Scientist: How can a small helical protein cover a site where greasy isoleucines and aromatic rings lie among polar and charged groups? The target is a transposase zinc-ribbon domain-containing protein from Moraxellaceae, and its partner is a 69-residue minibinder.

Target: MPALATTHSLNDYLKLPISRYREQLRQGNAQSIEVSYTHRSKPYQYSIQLTKTSCNYGGNRYWWLCPKCYQRTSTLYCAGLYVCRHCIGANYGSQLQQPIDRIYSNLNALRERLGWQVGIIHGIGERPKGMHHSTYERLLVEYEQLTNKLIRTFY

Starting binder: MSPRERRMLREIRKGQRVLERAERAKKGSKEYNDLLQETFNMLMDVRIKYGPSEPLREFAKAFFKVLAQ

In silico complex, binder last:
């Protein structure tokens, strides 16, 4: 049976750390928190997914799952939707984005084509069922090229 | 060394310590994945805030080396 969504009204918050909900989440087995707010005169109402990790002492530590990229994070930032720091640049349009944000977005798109979990920290996955071997090899080369391009943005 | 550069180096060193913890965790475990995600977030934060630099290059190389294993 899925846990009930928790509702919260967000006024004037630019950052939304998960620690803000520590007491509330300690009591339940919530899988999401429903939020409601106005940002730049536009109303928003939706649920932000959670995940949890077990602690040695029998409690739980909760994390946001970013609504855009689904990466685990402790803090979300408002850029219309509440998204992780990495996704914040992608919400302001490509002309204002750092090149690194575009490369990362392309990597995640390619991961989706390959049936891999979004997020580069999950590494190289397997060839998806039904994909021709030559197509897989080509996409894998493209992934390596994008990864090298991302690495070069740190130089 | 400027105060800004000093702050950047502290943030990089903090991220490197998180990466070192990830390397000691069981590969593929929840702890390993969490620490790698934290490392990547810190790497990106530094890149966005301070731009590219040689210390950041070395940190990034170490991180991506771990991912390639």
């Amino acid at each position: 049976m899925p846990a009930l969504a928790t509702t919260h009204s967000l006024n004037d918050y630019l950052k939304l750390p998960i620690s803000r909900y520590r007491e509330q989440l300690r009591q339940g087995n919530a899988q999401s928190i429903e939020v409601s707010y106005t940002h730049r005169s536009k109303p928003y109402q939706y649920s932000i997914q959670l995940t949890k990790t077990s602690c040695n002492y029998g409690g739980n530590r909760y994390w946001w799952l970013c609504p855009k990229c689904y990466q685990r994070t402790s803090t979300l930032y408002c850029a219309g939707l509440y998204v992780c720091r990495h996704c914040i640049g992608a919400n302001y349009g490509s002309q204002l984005q750092q090149p690194i944000d575009r490369i990362y977005s392309n990597l995640n798109a390619l991961r989706e084509r390959l049936g891999w979990q979004v997020g580069i920290i999950h590494g190289i996955g397997e060839r998806p069922k039904g994909m021709h071997h030559s197509t897989y090899e080509r996409l894998l080369v493209e992934y390596e090229q994008l990864t090298n391009k991302l690495i070069r943005t740190f130089y | 060394m400027s105060p800004r550069e000093r702050r950047m180096l502290r943030e990089i060193r903090k991220g490197q310590r998180v990466l070192e913890r990830a390397e000691r965790a069981k590969k593929g475990s929840k702890e390993y994945n969490d620490l790698l995600q934290e490392t990547f977030n810190m790497l990106m934060d530094v890149r966005i805030k301070y731009g590219p630099s040689e210390p950041l290059r070395e940190f990034a190389k170490a991180f991506f080396k771990v991912l390639a294993q």

Colleague: Every structure and verdict here comes from computation, and no affinity is measured. The binder starts with helices 2 and 3 against the target. Its N33, L36 and L67 meet target I121, while its L43, M44, R47, L56 and A60 gather around target F154. Each trial modifies the best design so far and is compared with it.

Scientist: What happens with the binder replacements Y32→E in helix 2 and L56→F in helix 3?

Colleague: Predicted binding is weaker. Position 32 has no steady target contact either way, and position 56 still meets target F154. The binder shifts, separating its A60 from target F154 and its F64 from target T147. The larger ring may crowd the interface, but the two effects cannot be separated.

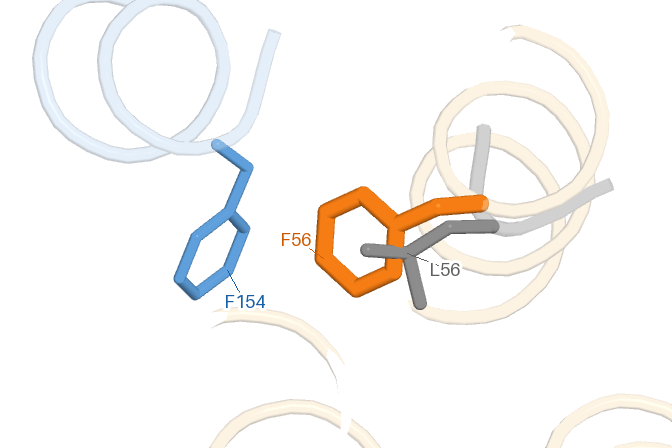
L56→F beside target F154, with the old side chain gray, the new one orange and the target residue blue. Only one of the repeated predictions is pictured each time, with dashes for its possible hydrogen bonds; the text follows the consensus of the predictions, so the two can differ.

Scientist: And L36→F in helix 2 with L56→E?

Colleague: That pair is expected to reduce affinity greatly. The leucines cover target I121 and F154 respectively, and the variant has no reliable placement. Extra bulk at 36 or a charge against an aromatic face could be responsible.

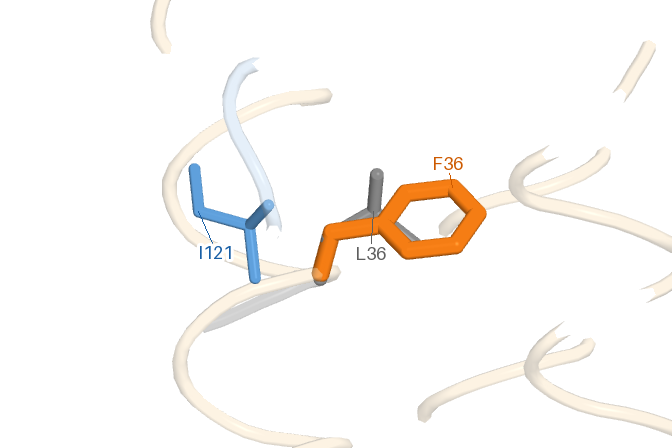
L36→F near target I121, with the variant overlaid on the earlier pose.

Scientist: What about F64→M in helix 3?

Colleague: It is predicted to be very damaging. The phenylalanine spans target I120, T147, L150 and I151, whereas methionine leaves the binding arrangement uncertain. A flexible chain probably fills this largely nonpolar patch less well than a broad, rigid ring.

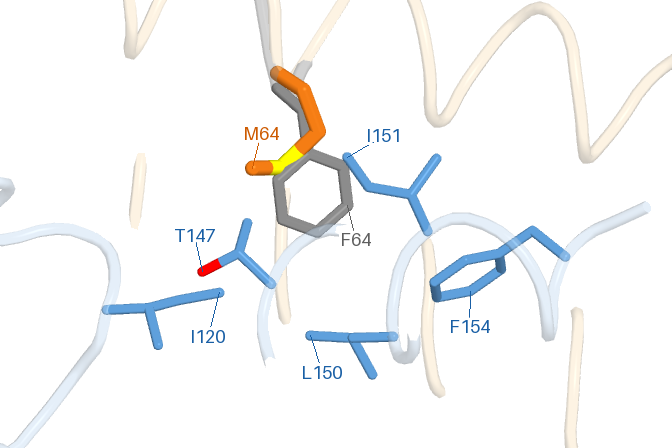
F64→M overlaid on the earlier pose, among target I120, T147, L150, I151 and F154.

Scientist: How does P52→D fare, in the loop between those helices?

Colleague: Predicted binding is stronger, and D52 is carried forward. Proline rests on target Y155, while aspartate only grazes F154. The binder moves, bringing its Q37 and D45 against target N11 and R40, and its E38 into a hydrogen bond with target S41. Binder L56 and F64 give up some contacts. Removing proline's backbone constraint may permit this rearrangement.

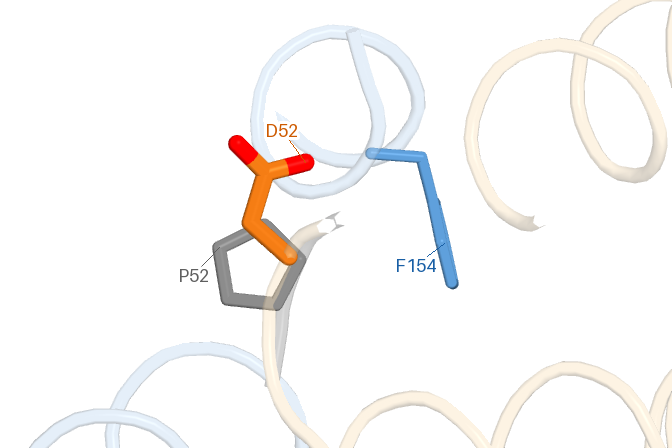
P52→D near target F154, with the old binder overlaid on the new pose.

Scientist: What does K61→R do in helix 3?

Colleague: It is expected to reduce affinity. Both side chains are positive and both lie against target Y155, so the contacts do not explain the difference.

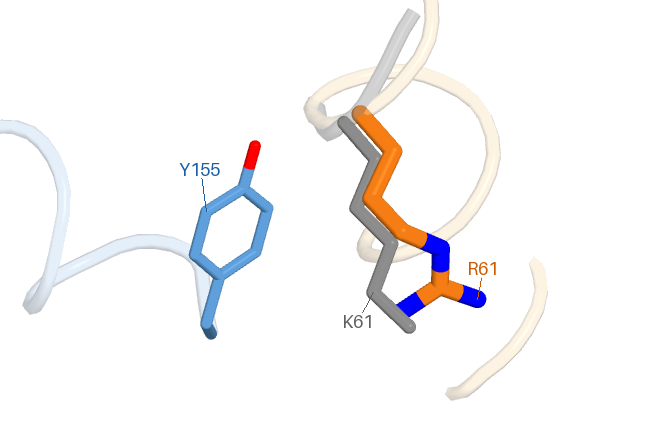
K61→R beside target Y155.

Scientist: And R21→P, in helix 1?

Colleague: Predicted binding is much weaker. Neither residue steadily touches the target, yet the binder shifts and loses its contacts with target N11, R40 and S41. Proline lacks the backbone hydrogen that a helix needs, so it may distort the scaffold.

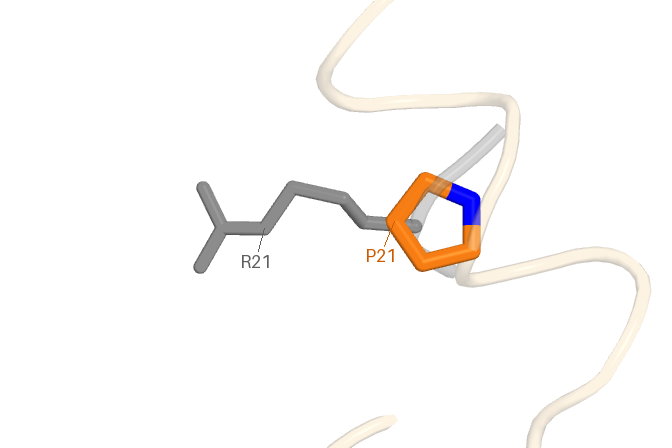
R21→P with the old binder overlaid on the new pose and no target residue close enough to draw.

Scientist: What comes of I48→Y in helix 2?

Colleague: It is predicted to be tolerated, with essentially no change, so I48 stays. Tyrosine leans on target Q97, which isoleucine only brushes, but the binder moves off target N11, R40 and S41. The gain and losses may cancel.

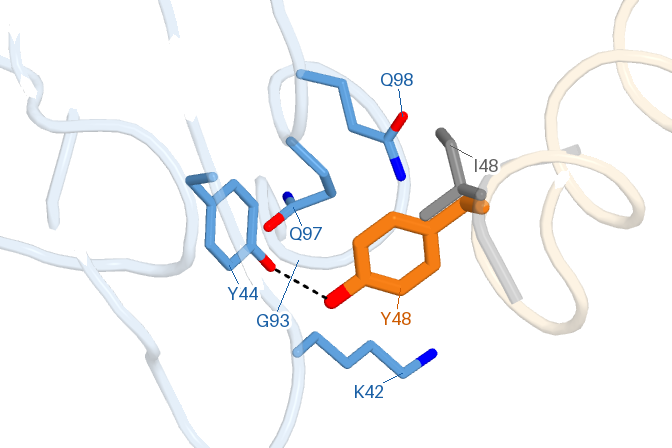
I48→Y among target K42, Y44, Q97 and Q98, with the old binder overlaid on the new pose.

Scientist: How about F63→I in helix 3?

Colleague: A large drop in affinity is expected. In the best design so far, F63 touches target I121, and with isoleucine no dependable complex emerges. The shorter, branched side chain may fail to reach the target or to support the binder's own core.

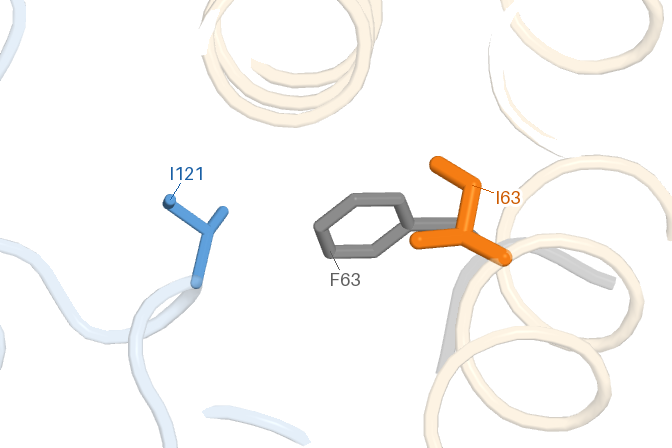
F63→I near target I121, with the variant overlaid on the earlier pose.

Scientist: What does a trial of L36→Y give?

Colleague: Much weaker predicted binding. Leucine sits against target I121, while the tyrosine variant cannot be placed with confidence. A larger ring with a polar tip may fit this hydrophobic contact poorly.

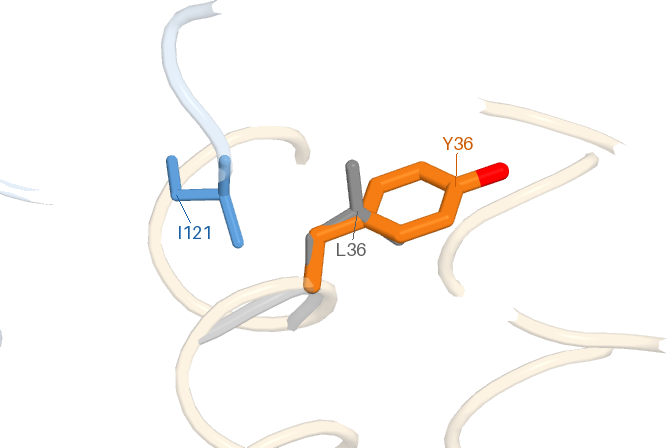
L36→Y overlaid on the earlier pose, beside target I121.

Scientist: And K61→E?

Colleague: The charge reversal is predicted to be highly damaging. Glutamate still touches target Y155, but binder A60 no longer does, and contacts with target N11 and S41 disappear. Charge may contribute, though it cannot explain why arginine also falls short of lysine.

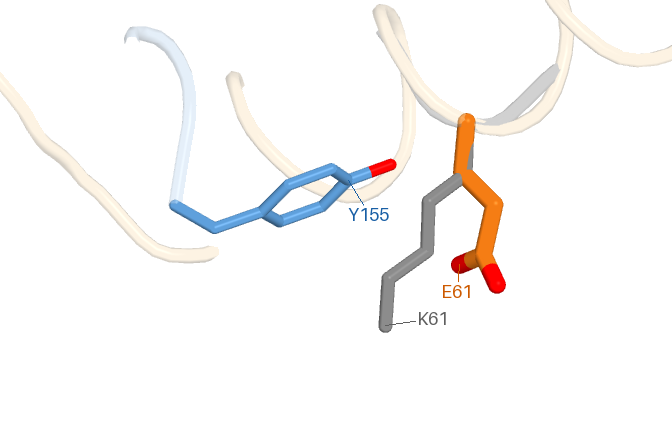
K61→E beside target Y155, with the old binder overlaid on the new pose.

Scientist: What about I48→V together with R57→K in helix 3?

Colleague: Predicted binding is about the same, and neither is kept. Both conserve their chemistry: valine still skims target Q97, and lysine still meets target Y155. As the binder shifts, its R47 gains contacts with target I100 and T153, perhaps offsetting others lost with target N11, S41 and L150.

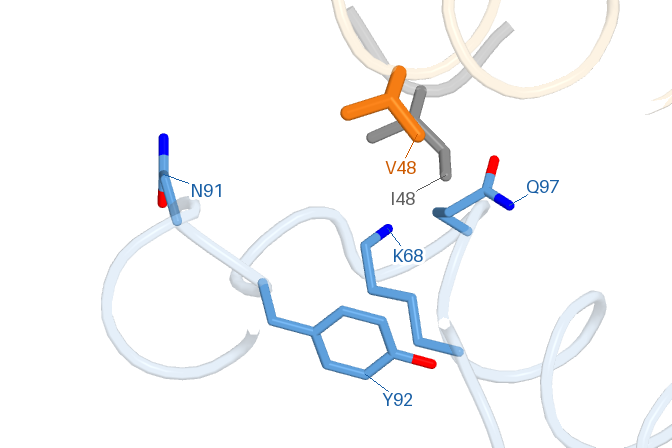
I48→V with target K68, N91, Y92 and Q97.

Scientist: How do F40→D and R47→L fare, both in helix 2?

Colleague: Together they are expected to reduce affinity. F40 covers target Y104, I120 and L150, while aspartate keeps only Y104, adding a hydrogen bond to it. R47 touches target F154 and hydrogen-bonds to the T153 backbone, while leucine meets target L96 in a shifted pose. New contacts elsewhere apparently fail to compensate, though neither replacement can be blamed alone.

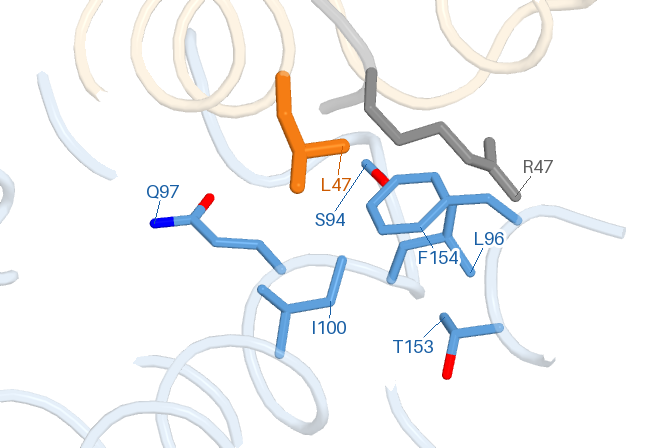
R47→L among target L96, I100, T153 and F154.

Scientist: And I48→K?

Colleague: That is expected to enhance affinity, so K48 joins D52 in the best design so far. In place of a glancing contact with target Q97, lysine lies along target Q98, I100 and D101, with a backbone hydrogen bond to Q98 and a salt bridge to D101. The binder shifts off target N11, R40 and S41. Tyrosine and valine offer no such charge pairing, which may explain the difference.

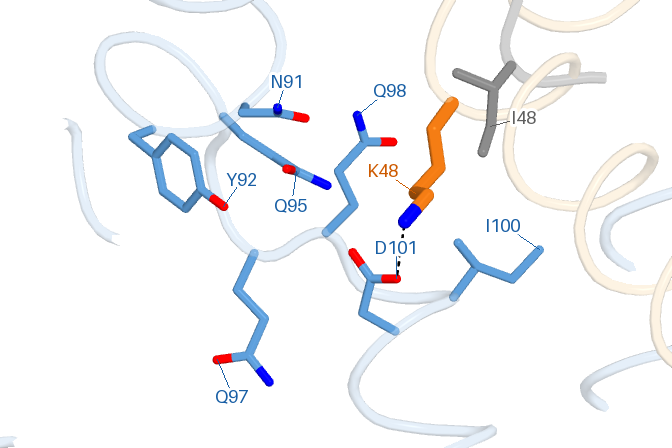
I48→K with target Q97, Q98, I100 and D101.

Scientist: With K48 present, what does K61→R do?

Colleague: Predicted binding is far weaker. Arginine preserves the contact with target Y155, but neighbouring binder A60 loses its own. The broader guanidinium group may disturb the local fit, although so small a contact change hardly explains so large an effect.

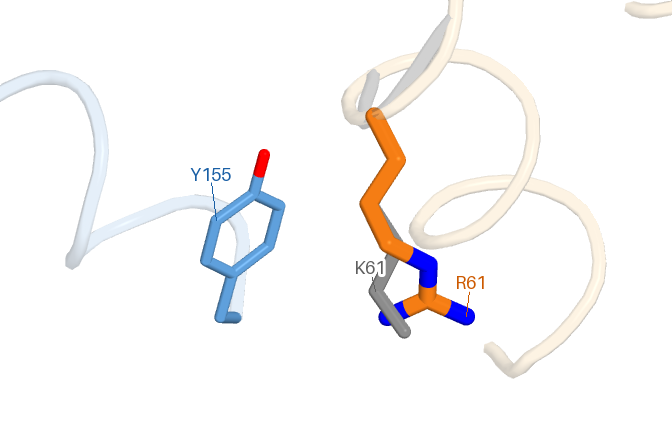
K61→R near target Y155, with the old binder overlaid on the new pose.

Scientist: What about F40→L with D52→K?

Colleague: The pair is predicted to be advantageous, and both are carried forward. Leucine keeps target Y104 and I120 while giving up L150. Lysine rests on target Y155, where aspartate only grazes F154. Binder Q37 gains a hydrogen bond to target Y104, and binder R47 and L56 reach target I100 and F154, though binder A60 leaves Y155. A smaller hydrophobe and a longer loop side chain may seat the helices better, but their shares are unknown.

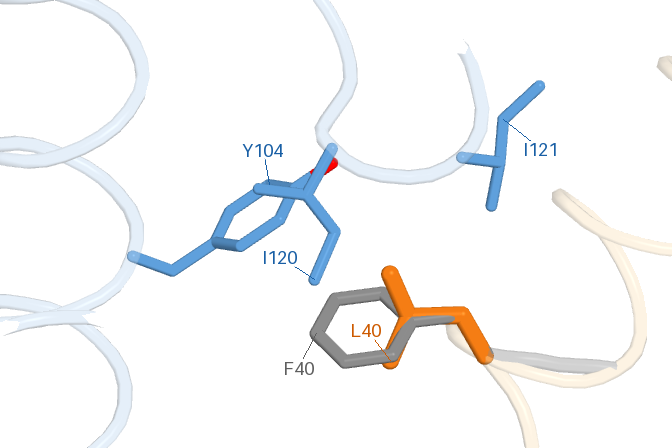
F40→L among target Y104, I120 and I121, with the old binder overlaid on the new pose.

Scientist: How does L36→Y fare in this design?

Colleague: Affinity is expected to fall sharply. Tyrosine touches target I121, as leucine does, but binder K48 loses target Q98 and comes near the like charge of target K68. Binder F64 gains target L150. Together with the earlier tyrosine trial, this suggests that extra bulk at 36 unsettles the wider interface.

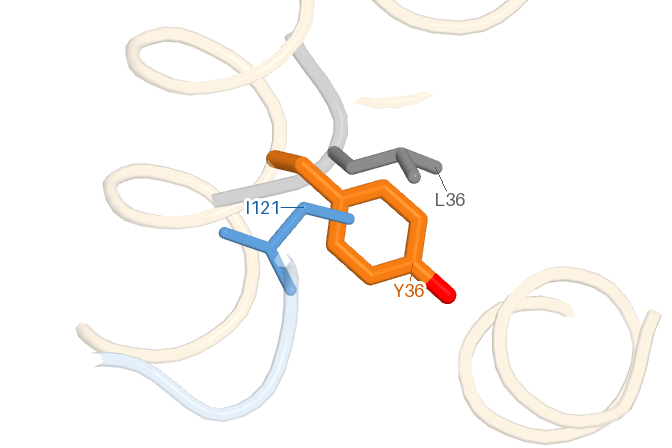
L36→Y beside target I121.

Scientist: And N33→D with K48→Y, both in helix 2?

Colleague: Predicted binding is much weaker. Position 33 keeps target I121 and H122. In a shifted pose, tyrosine retains target I100 and D101, but loses Q98 and trades the salt bridge for a hydrogen bond. Either that trade or a new negative charge beside nonpolar I121 could be costly.

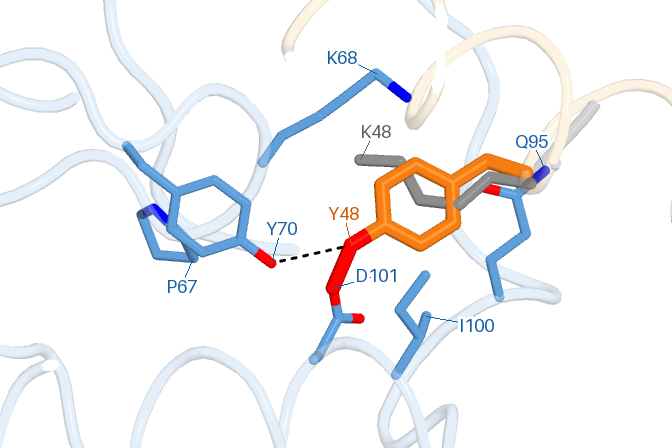
K48→Y near target K68, I100 and D101, with the old binder overlaid on the new pose.

Scientist: What does L43→F do in helix 2?

Colleague: It is predicted to be severely damaging. Leucine meets target F154, whereas phenylalanine meets Y155 and the binder moves. Its R47 and K52 gain hydrogen bonds to the target backbone, but its N33, Q37 and M44 lose target H122, Y104 and I100 respectively. The ring probably levers helix 2 out of position.

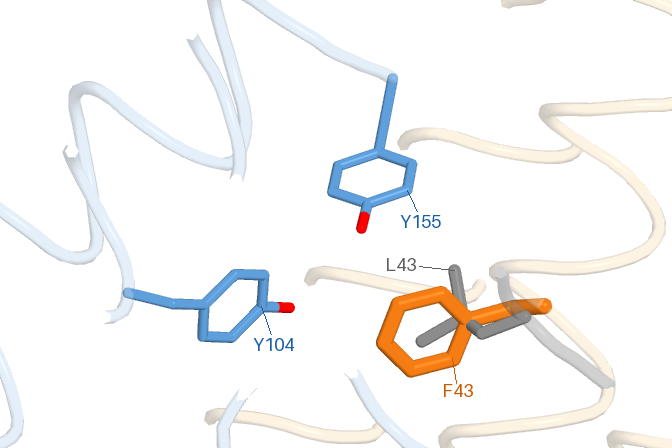
L43→F with target Y104 and Y155, the old binder overlaid on the new pose.

Scientist: Which design ranks highest overall?

Colleague: The one carrying F40→L, I48→K and P52→K relative to the start. Its predicted binding is far stronger than the starting binder's, and its interface is modelled with confidence.

Final binder: MSPRERRMLREIRKGQRVLERAERAKKGSKEYNDLLQETLNMLMDVRKKYGKSEPLREFAKAFFKVLAQ

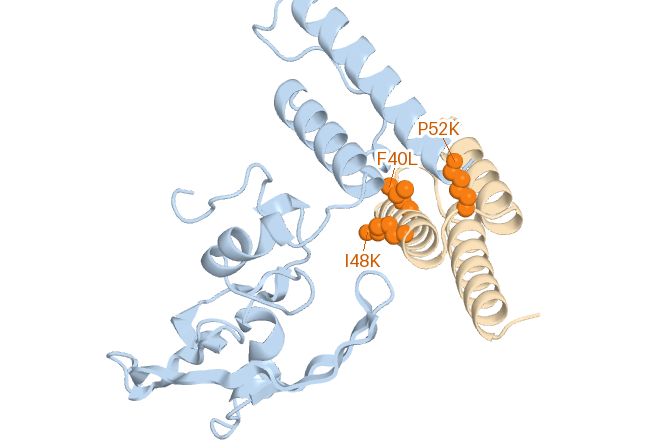
The final complex, with the target pale blue, the binder pale orange and the side chains that differ from the start as orange spheres.

Scientist: So what does this target want from a binder?

Colleague: The predictions favor closely fitted hydrophobic cover on two patches. Binder L36, L40 and L67 cover the target's I120 and I121 region, while binder L43, L56, A60 and F64 surround target F154. Leucine is preferred at 36 and 43, and phenylalanine at 63 and 64, although F63 is not among the final contacts.

Around that core, they favor specific polar partners: binder K48 pairing with target D101, binder Q37 hydrogen-bonding to target Y104, and binder R47 reaching the backbone of target T153. Long, positive side chains at binder 52, 57 and 61 flank target Y155, with lysine preferred at 61.

They disfavor aromatic bulk at 36 or 43, losing the rings at 63 or 64, arginine or glutamate at 61, and proline at 21, even though that helical position makes no steady contact with the target.